User: What is the starting design, and how does it sit on its target?

Reply: It is an antibody Fv against a RanBP2-type domain-containing protein from the Fusarium incarnatum-equiseti species complex, and the modelling cannot place it with confidence. Structures, and any gain, loss or preservation of binding, are computed rather than measured.

Target: MAIQDPKDRPDHTQWLCTNIGCHRVNNVKSKYCSKCRRKRCVKAKAMNYKGERLGELTKVDDGVEVWEYKDEELSSTHI

Starting design: VH: EVQLVESGGGLVQPGGSLRLSCATSGFTSTNAWMSWVRQAPGKGLVWIGEVKVGSSTINYTPSLKDQFTISRDNAKNTLYLQMNSLRAEDTAVYYCTRDETPFSYFTSRIIVYWGQGTLVTVSS VL: DIQMTQSPSSLSASVGDRVTITCRASQDIRRRVNWYQQKPGKAPKLLIYYARRLQSGVPSRFSGSGSGTDFTFTISSLQPEDIATYYCQQNFIPSETFGQGTKLEIK

Co-folded model of the target and the binder:
Amino acid sequence: MAIQDPKDRPDHTQWLCTNIGCHRVNNVKSKYCSKCRRKRCVKAKAMNYKGERLGELTKVDDGVEVWEYKDEELSSTHI
Amino acid sequence: EVQLVESGGGLVQPGGSLRLSCATSGFTSTNAWMSWVRQAPGKGLVWIGEVKVGSSTINYTPSLKDQFTISRDNAKNTLYLQMNSLRAEDTAVYYCTRDETPFSYFTSRIIVYWGQGTLVTVSS
Amino acid sequence: DIQMTQSPSSLSASVGDRVTITCRASQDIRRRVNWYQQKPGKAPKLLIYYARRLQSGVPSRFSGSGSGTDFTFTISSLQPEDIATYYCQQNFIPSETFGQGTKLEIK
Repeated sequence: MAIQDPKDRPDHTQWLCTNIGCHRVNNVKSKYCSKCRRKRCVKAKAMNYKGERLGELTKVDDGVEVWEYKDEELSSTHI
Repeated sequence: EVQLVESGGGLVQPGGSLRLSCATSGFTSTNAWMSWVRQAPGKGLVWIGEVKVGSSTINYTPSLKDQFTISRDNAKNTLYLQMNSLRAEDTAVYYCTRDETPFSYFTSRIIVYWGQGTLVTVSS
Repeated sequence: DIQMTQSPSSLSASVGDRVTITCRASQDIRRRVNWYQQKPGKAPKLLIYYARRLQSGVPSRFSGSGSGTDFTFTISSLQPEDIATYYCQQNFIPSETFGQGTKLEIK
């Protein structure tokens, strides 16, 4: 997992709300979940348009979100 | 046995409309996208648009969005392409595709199915 | 939209030759590239996905490589049955754009 600027991830178009009992997939531009109405917070999952998980929200620092993304080279190799 | 069967092609005059169908059978996965792709005679493949199975999410090639409408009837397992204001350059074989992405934590395996295509000819 | 520029547009090669086809994306698409084979009169067939992965049942003489913007499709030893047109396609974001194709002929 590596920190990247979301502006360099145009494939990060959606996020999964990970609140208990929710699991709504939301548009990345929406900062609030459309089901549970909570603000996007740590452990939200970054997703592409096909619903594949790209990474997760690991920190919110003074309103600034820090997203960590999977390393595709490591993810696609057997270990 | 899985199948994708396109139908509804034929000869149509310029300015006309046509609705293509893609009947599906034998598929069990619900994590799938269905698409339309066309190929004019002697030319390359052109992606038209897609819909997520069981969802209202639809994406289009922007230049085709005003002319084409994709829809799906879940009860009939049938994908549709409504084509309007047809012109000679819309003459093509129209393919239906189904893209299945199995759930995976680290790798995405893609299974892509294609129909045999249906010919649309736009001519006076 | 992401443009996929494929080259060459056509090529001729002899049985046993190594064939290389390239595709360039107009922006970084990581490894979200598929390669298709289309034989005359048939629907396309997926050979390679995720830039490098061989689809089940596809002969090992086919391979793919690349990441970012530059991608390569290779046939290590051309066979007579490989006469086809080959297409790259990006599936990083919609529209899922195809390259214009490479027509491969046997000398």

Numbering runs sequentially along each chain. Binder residues are marked VH or VL; the others are the target's.

User: What does VH Arg109His do in the opening round?

Reply: It is predicted to stabilize the complex and becomes the baseline. This CDR-H3 position trades a long positive side chain for a compact, mostly neutral ring. The histidine makes no lasting target contact, so contacts do not explain the gain.

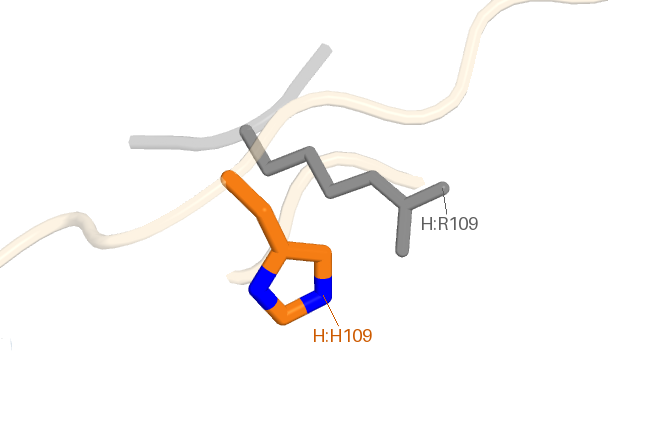
VH Arg109His, with the old side chain gray and the new one orange; target residues, blue in close-ups, are too distant to appear. Only one of the repeated predictions is pictured each time, with dashes for its possible hydrogen bonds; the text counts only contacts that most of the models share.

User: Next, VH Ser104Val + VL Ile93Leu?

Reply: The pair is predicted to stabilize the complex and is kept. VH Val104 grazes the target's Glu52 and Arg53, as serine does. In CDR-L3, VL Ile93 rests against Asp11, whereas leucine lightly brushes Pro10, Asp11, Thr13 and Tyr49. Its different branching may suit that patch, but neither replacement can be credited alone.

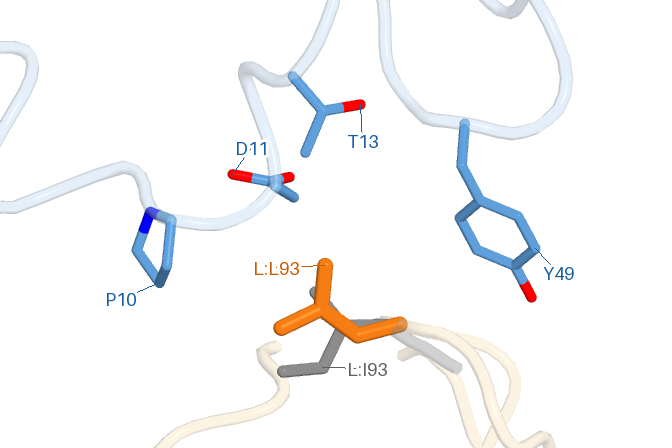
VL Ile93Leu beside target Pro10, Asp11, Thr13 and Tyr49.

User: What about VH Glu50Arg + VH Phe103Gln?

Reply: A large predicted destabilization leaves the baseline in place. VH Glu50, in CDR-H2, forms a salt bridge with the target's Lys50, while VH Phe103 only skims Gly51 and Arg53. The variant has no reliable pose, plausibly because arginine puts like charges together.

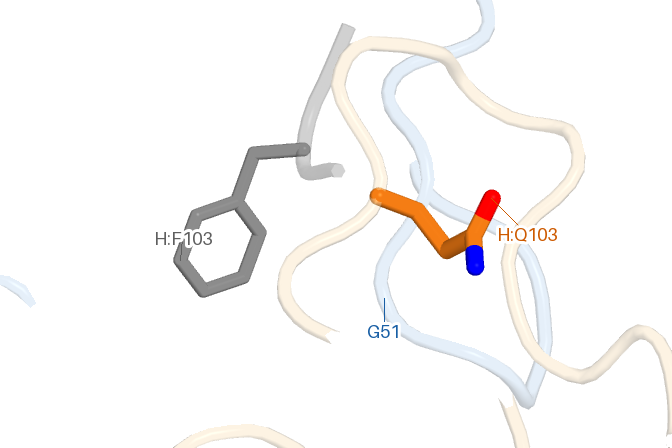
VH Phe103Gln near target Gly51, overlaid on the earlier pose.

User: And VL Asn91Lys + VL Leu93Gly + VL Pro94Asp?

Reply: These are predicted to destabilize the complex severely and are dropped. In the baseline, VL Asn91 makes a backbone hydrogen bond to the target's Tyr49, VL Pro94 lies against that residue, and VL Leu93 brushes it. Two new charges and a flexible glycine may disrupt this cradle, and no dependable pose remains.

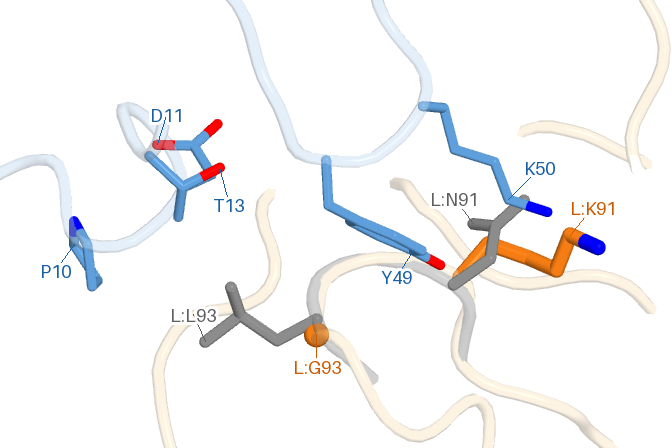
VL Leu93Gly + VL Asn91Lys on the earlier pose, near target Pro10, Asp11, Tyr49 and Lys50.

User: How does VH Ser108Val fare?

Reply: Predicted stability is about unchanged, so serine stays. Valine adds a faint touch on the target's Glu52, where serine has no steady contact. Meanwhile, VH Phe106 loses its packing against Ser75, and VL Arg31 against Glu73.

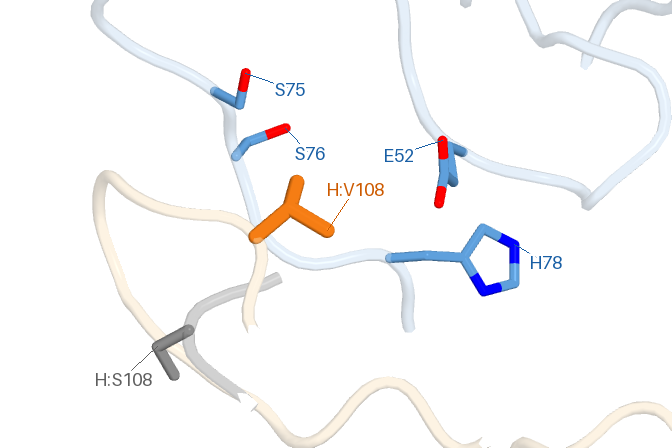
VH Ser108Val with target Glu52, Ser75, Ser76 and His78.

User: What comes of VH Thr57Ala + VH Phe106Gly + VL Phe92Tyr?

Reply: They are predicted to stabilize the complex, and all carry forward. VL Tyr92 keeps phenylalanine's packing on the target's Pro10 and Asp11 and adds a hydrogen bond to Asp11, a plausible benefit of its hydroxyl. VH Gly106 gives up Ser75 and grazes Glu52, while VH position 57 stays out of contact. The pose also shifts and VL Arg31 stops packing on Glu73, so the cause is uncertain.

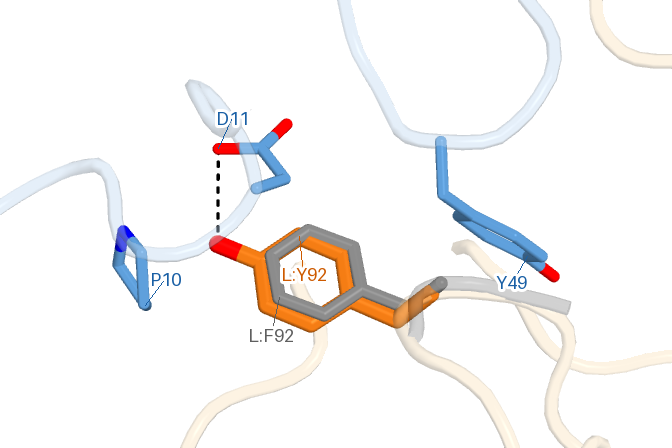
VL Phe92Tyr with target Pro10, Asp11 and Tyr49.

User: Then VL Tyr92Ser + VL Leu93Pro?

Reply: Strong destabilization is predicted, and both are discarded. The binder can no longer be placed reliably. Serine probably cannot match tyrosine's reach over the target's Pro10 and Asp11, and proline may bend the loop where leucine meets Pro10.

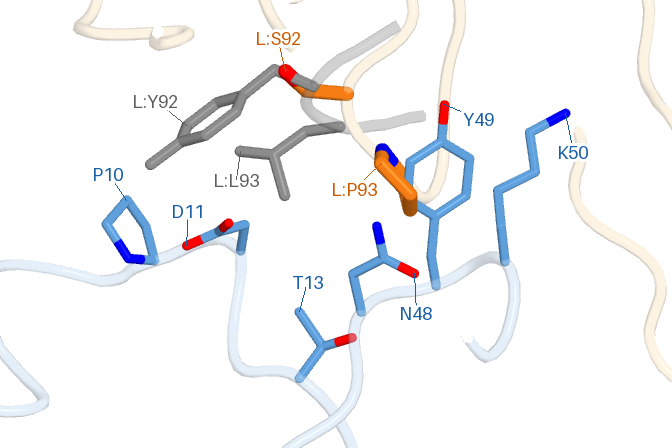
VL Leu93Pro + VL Tyr92Ser on the earlier pose, near target Pro10, Asp11 and Tyr49.

User: What of VH Asn59Asp + VL Tyr50Glu + VL Leu93Phe?

Reply: This set is predicted to destabilize the complex, so the baseline holds. VL Tyr50, in CDR-L2, hydrogen-bonds to the backbone of the target's Glu72; glutamate loses contact, perhaps repelled by that acid. VH position 59 still grazes Tyr49. In a shifted pose, VL Phe93 adds packing on Asp11, VH His109 engages Glu52 and VL Arg31 meets Glu73, evidently without compensating.

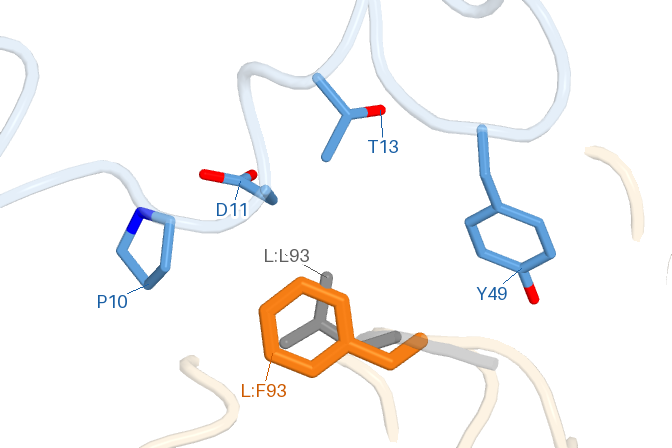
VL Leu93Phe with target Pro10, Asp11, Thr13 and Tyr49.

User: How about VH Tyr105Thr + VL Pro94Met?

Reply: Stabilization is predicted, making this the new baseline. VH position 105 has no steady contact either way. VL Met94 lies against the target's Tyr49 as proline does, but with a longer, pliable side chain. VH Asn59 gains a hydrogen bond to the Tyr49 backbone, and VH His109 gains packing and a backbone hydrogen bond with Glu52. These may outweigh the lost bond between VL Asn91 and Tyr49.

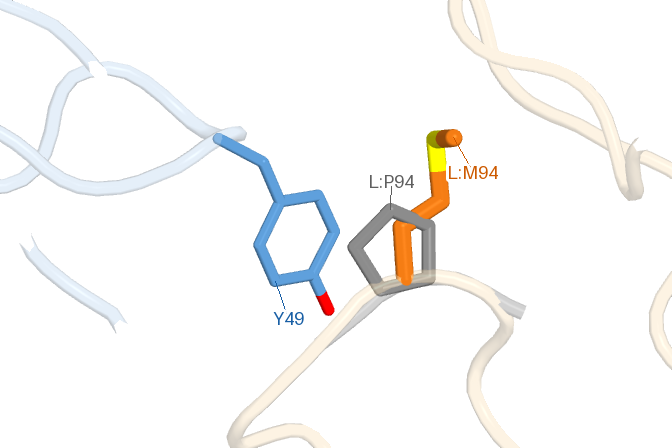
VL Pro94Met beside target Tyr49.

User: And VH Ser108Thr + VL Tyr50His + VL Tyr92His?

Reply: The complex is predicted to be much less stable, and none is kept. VH Ser108 merely grazes the target's Glu52, but VL Tyr50 packs against Glu72 and VL Tyr92 holds Pro10 and Asp11. Smaller histidine rings may fill these sites poorly; the pose becomes uncertain.

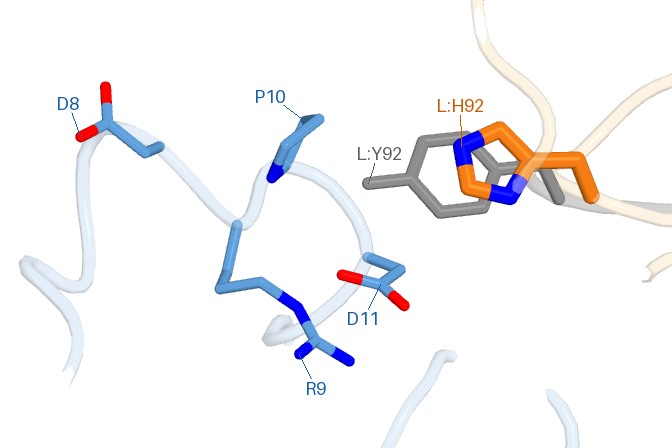
VL Tyr92His with target Asp8, Arg9, Pro10 and Asp11.

User: What happens with VH Asn59Gly + VH Asp99Arg + VL Tyr92Ser?

Reply: They are predicted to destabilize the complex greatly and are set aside. No credible pose emerges. Glycine removes the side chain near the target's Tyr49, arginine brings positive charge where aspartate skims Lys50, and serine removes the ring on Pro10 and Asp11. Any could contribute.

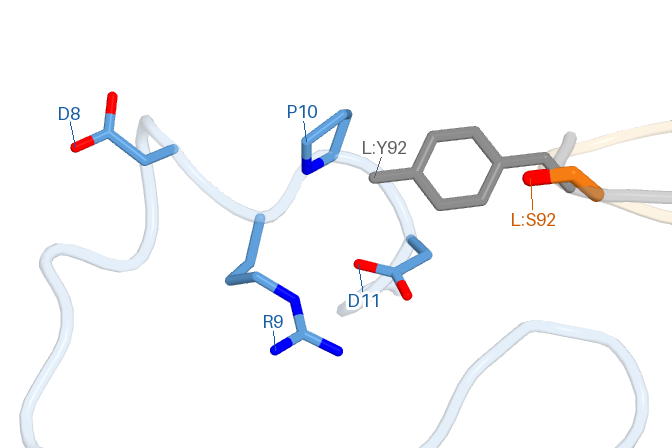
VL Tyr92Ser with target Asp8, Arg9, Pro10 and Asp11.

User: Next, VH Asp99Tyr + VL Tyr50Phe + VL Leu93Glu?

Reply: Predicted destabilization rules these out. VH Tyr99 presses more closely on the target's Lys50 and VH His109 gains a hydrogen bond to Glu52, but VH Trp33 loses its bond to the Lys50 backbone. VL Phe50 no longer contacts Glu72, hinting that the hydroxyl matters. VL Glu93 leaves Pro10 and Asp11, possibly through charge repulsion, and just brushes Tyr49.

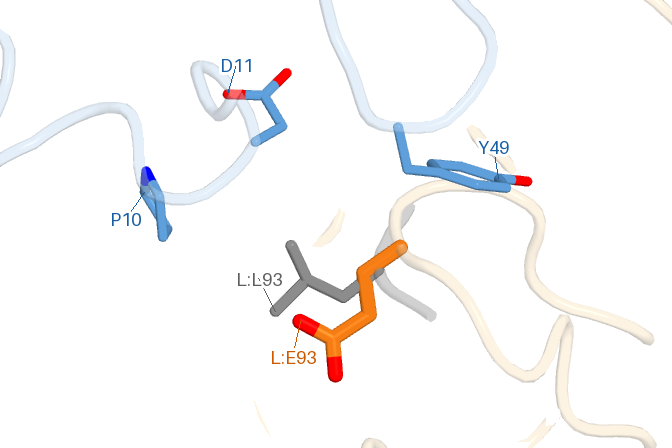
VL Leu93Glu with target Pro10, Asp11 and Tyr49.

User: What does VL Arg31Lys do?

Reply: It is predicted to leave stability essentially the same, and arginine remains. Both residues pack against the target's Glu73 and form a salt bridge with it, suggesting that this CDR-L1 position accepts either long, positive side chain.

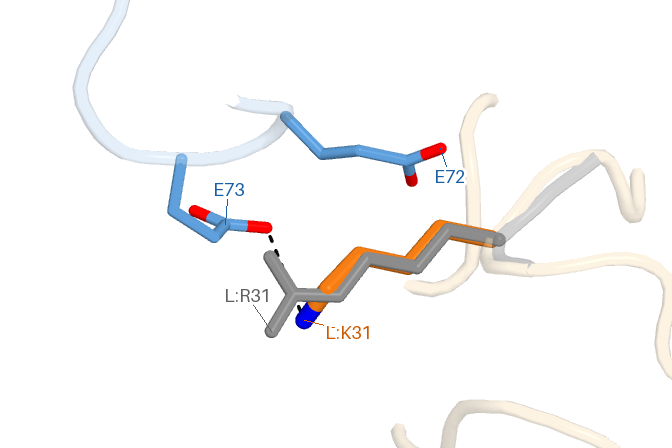
VL Arg31Lys with target Glu72 and Glu73.

User: And VL Arg31Asn + VL Tyr92Thr?

Reply: This pair is predicted to destabilize the complex sharply and is not retained. Neutral asparagine cannot make the salt bridge to the target's Glu73, and threonine lacks tyrosine's broad face for Pro10. Either loss could explain why no clear pose is found.

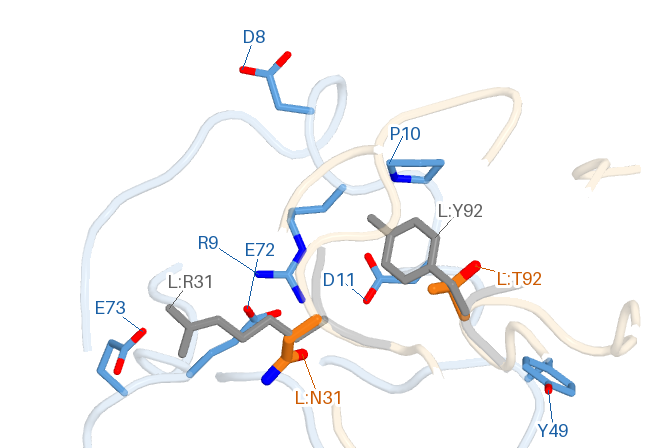
VL Tyr92Thr + VL Arg31Asn on the earlier pose, near target Pro10, Asp11, Glu72 and Glu73.

User: What about VH Asn59Tyr + VL Arg30Glu?

Reply: With a steep predicted loss of stability, the baseline stands. VL Arg30 packs between the target's Arg9 and Glu72, forming a salt bridge with the latter. Glutamate might suit Arg9 but would oppose Glu72, while tyrosine may be too bulky to reproduce VH Asn59's bond to the Tyr49 backbone. The variant has no trustworthy pose.

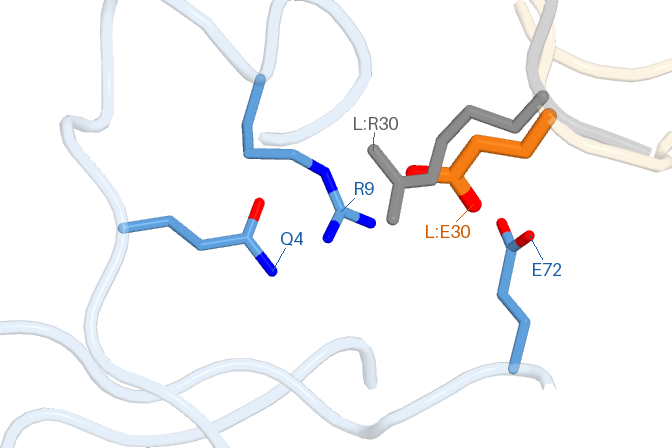
VL Arg30Glu on the earlier pose, with target Gln4, Arg9 and Glu72.

User: How do VH Phe103Pro + VH Ser108Ile + VL Ser95Pro fare?

Reply: They are predicted to stabilize the complex and join the baseline. Neither proline position makes steady contact before or after, and VH Ile108 only grazes the target's Glu52, like serine. VL Asn91 regains its backbone hydrogen bond to Tyr49. The prolines may stiffen CDR-H3 and CDR-L3 in useful shapes, though that is an inference.

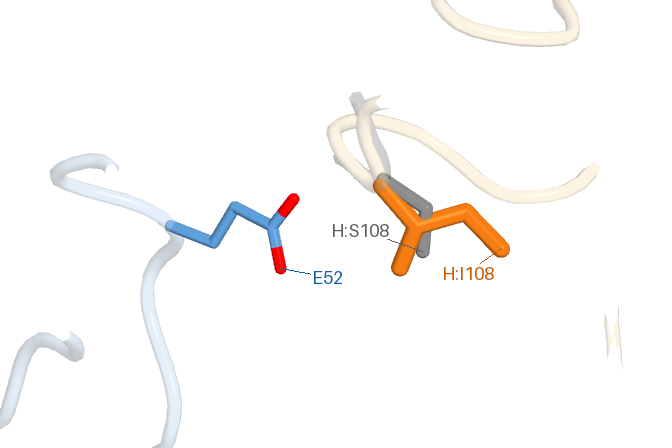
VH Ser108Ile beside target Glu52.

User: Then VL Arg30Tyr + VL Arg52Lys + VL Leu93Phe?

Reply: Major destabilization is predicted, so they are left out. The salt bridges from VL Arg30 to the target's Glu72 and from VL Arg52 to Glu73 vanish, even though lysine keeps the charge. VL Phe93 trades packing on Pro10 and Asp11 for glancing contact with Asn27 and Tyr49. The pose moves, also separating VL Arg31 from Glu73 and VL Tyr92 from Pro10.

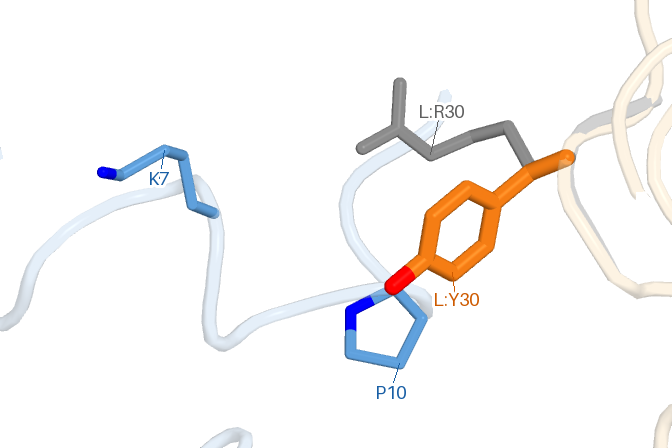
VL Arg30Tyr near target Lys7 and Pro10, with the old binder overlaid on the new pose.

User: And VL Arg53Tyr?

Reply: No real change in stability is predicted, and arginine stays. A marginal touch on the target's Glu73 gives way to packing against Leu74, apparently an even trade.

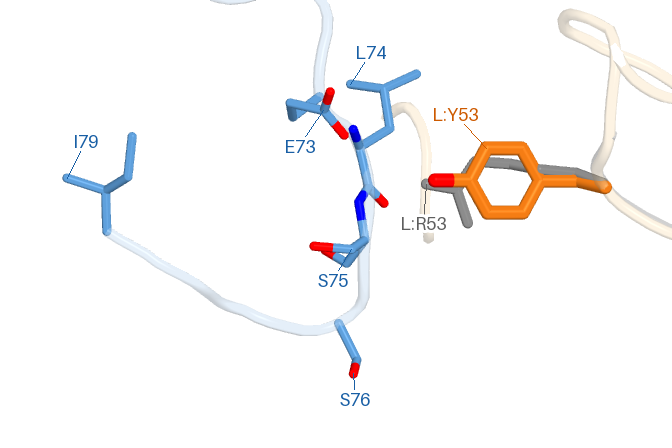
VL Arg53Tyr with target Glu73, Leu74, Ser75, Ser76 and Ile79.

User: Which design comes out best overall?

Reply: The baseline set by VH Phe103Pro + VH Ser108Ile + VL Ser95Pro. It also carries VH Thr57Ala + VH Ser104Val + VH Tyr105Thr + VH Phe106Gly + VH Arg109His + VL Phe92Tyr + VL Ile93Leu + VL Pro94Met. Its complex is predicted to be far more stable than the starting one, with a confidently modelled interface.

Final design: VH: EVQLVESGGGLVQPGGSLRLSCATSGFTSTNAWMSWVRQAPGKGLVWIGEVKVGSSAINYTPSLKDQFTISRDNAKNTLYLQMNSLRAEDTAVYYCTRDETPPVTGTIHIIVYWGQGTLVTVSS VL: DIQMTQSPSSLSASVGDRVTITCRASQDIRRRVNWYQQKPGKAPKLLIYYARRLQSGVPSRFSGSGSGTDFTFTISSLQPEDIATYYCQQNYLMPETFGQGTKLEIK

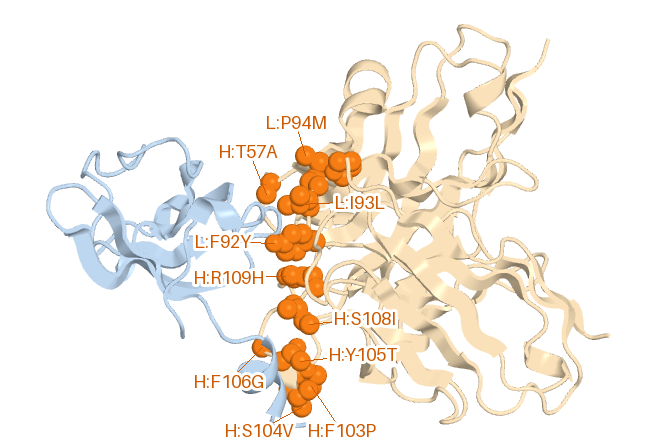
The final complex, with the target pale blue, the binder pale orange and side chains changed from the start as orange spheres.

User: So what does this target want from a binder?

Reply: The predictions favor engaging three patches. On the target's loop from Tyr49 to Glu52, acidic VH Glu50 and VL Glu96 pair with Lys50, and VL Arg32 pairs with Glu52. VH Trp33, VH Asn59, VH His109 and VL Asn91 supply hydrogen bonds, while nonpolar VL Met94 packs against Tyr49.

At the target's Pro10 and Asp11, they favor a hydrogen-bonding aromatic ring, VL Tyr92, beside aliphatic VL Leu93. The helical Glu72 and Glu73 suit positive side chains at VL positions 30, 31 and 52, with lysine tolerated at 31.

The predictions disfavor positive charge facing Lys50, acids near Glu72 or Asp11, and replacing VL Tyr50 or shrinking VL Tyr92. These warnings come from combined replacements, so each position's share remains uncertain.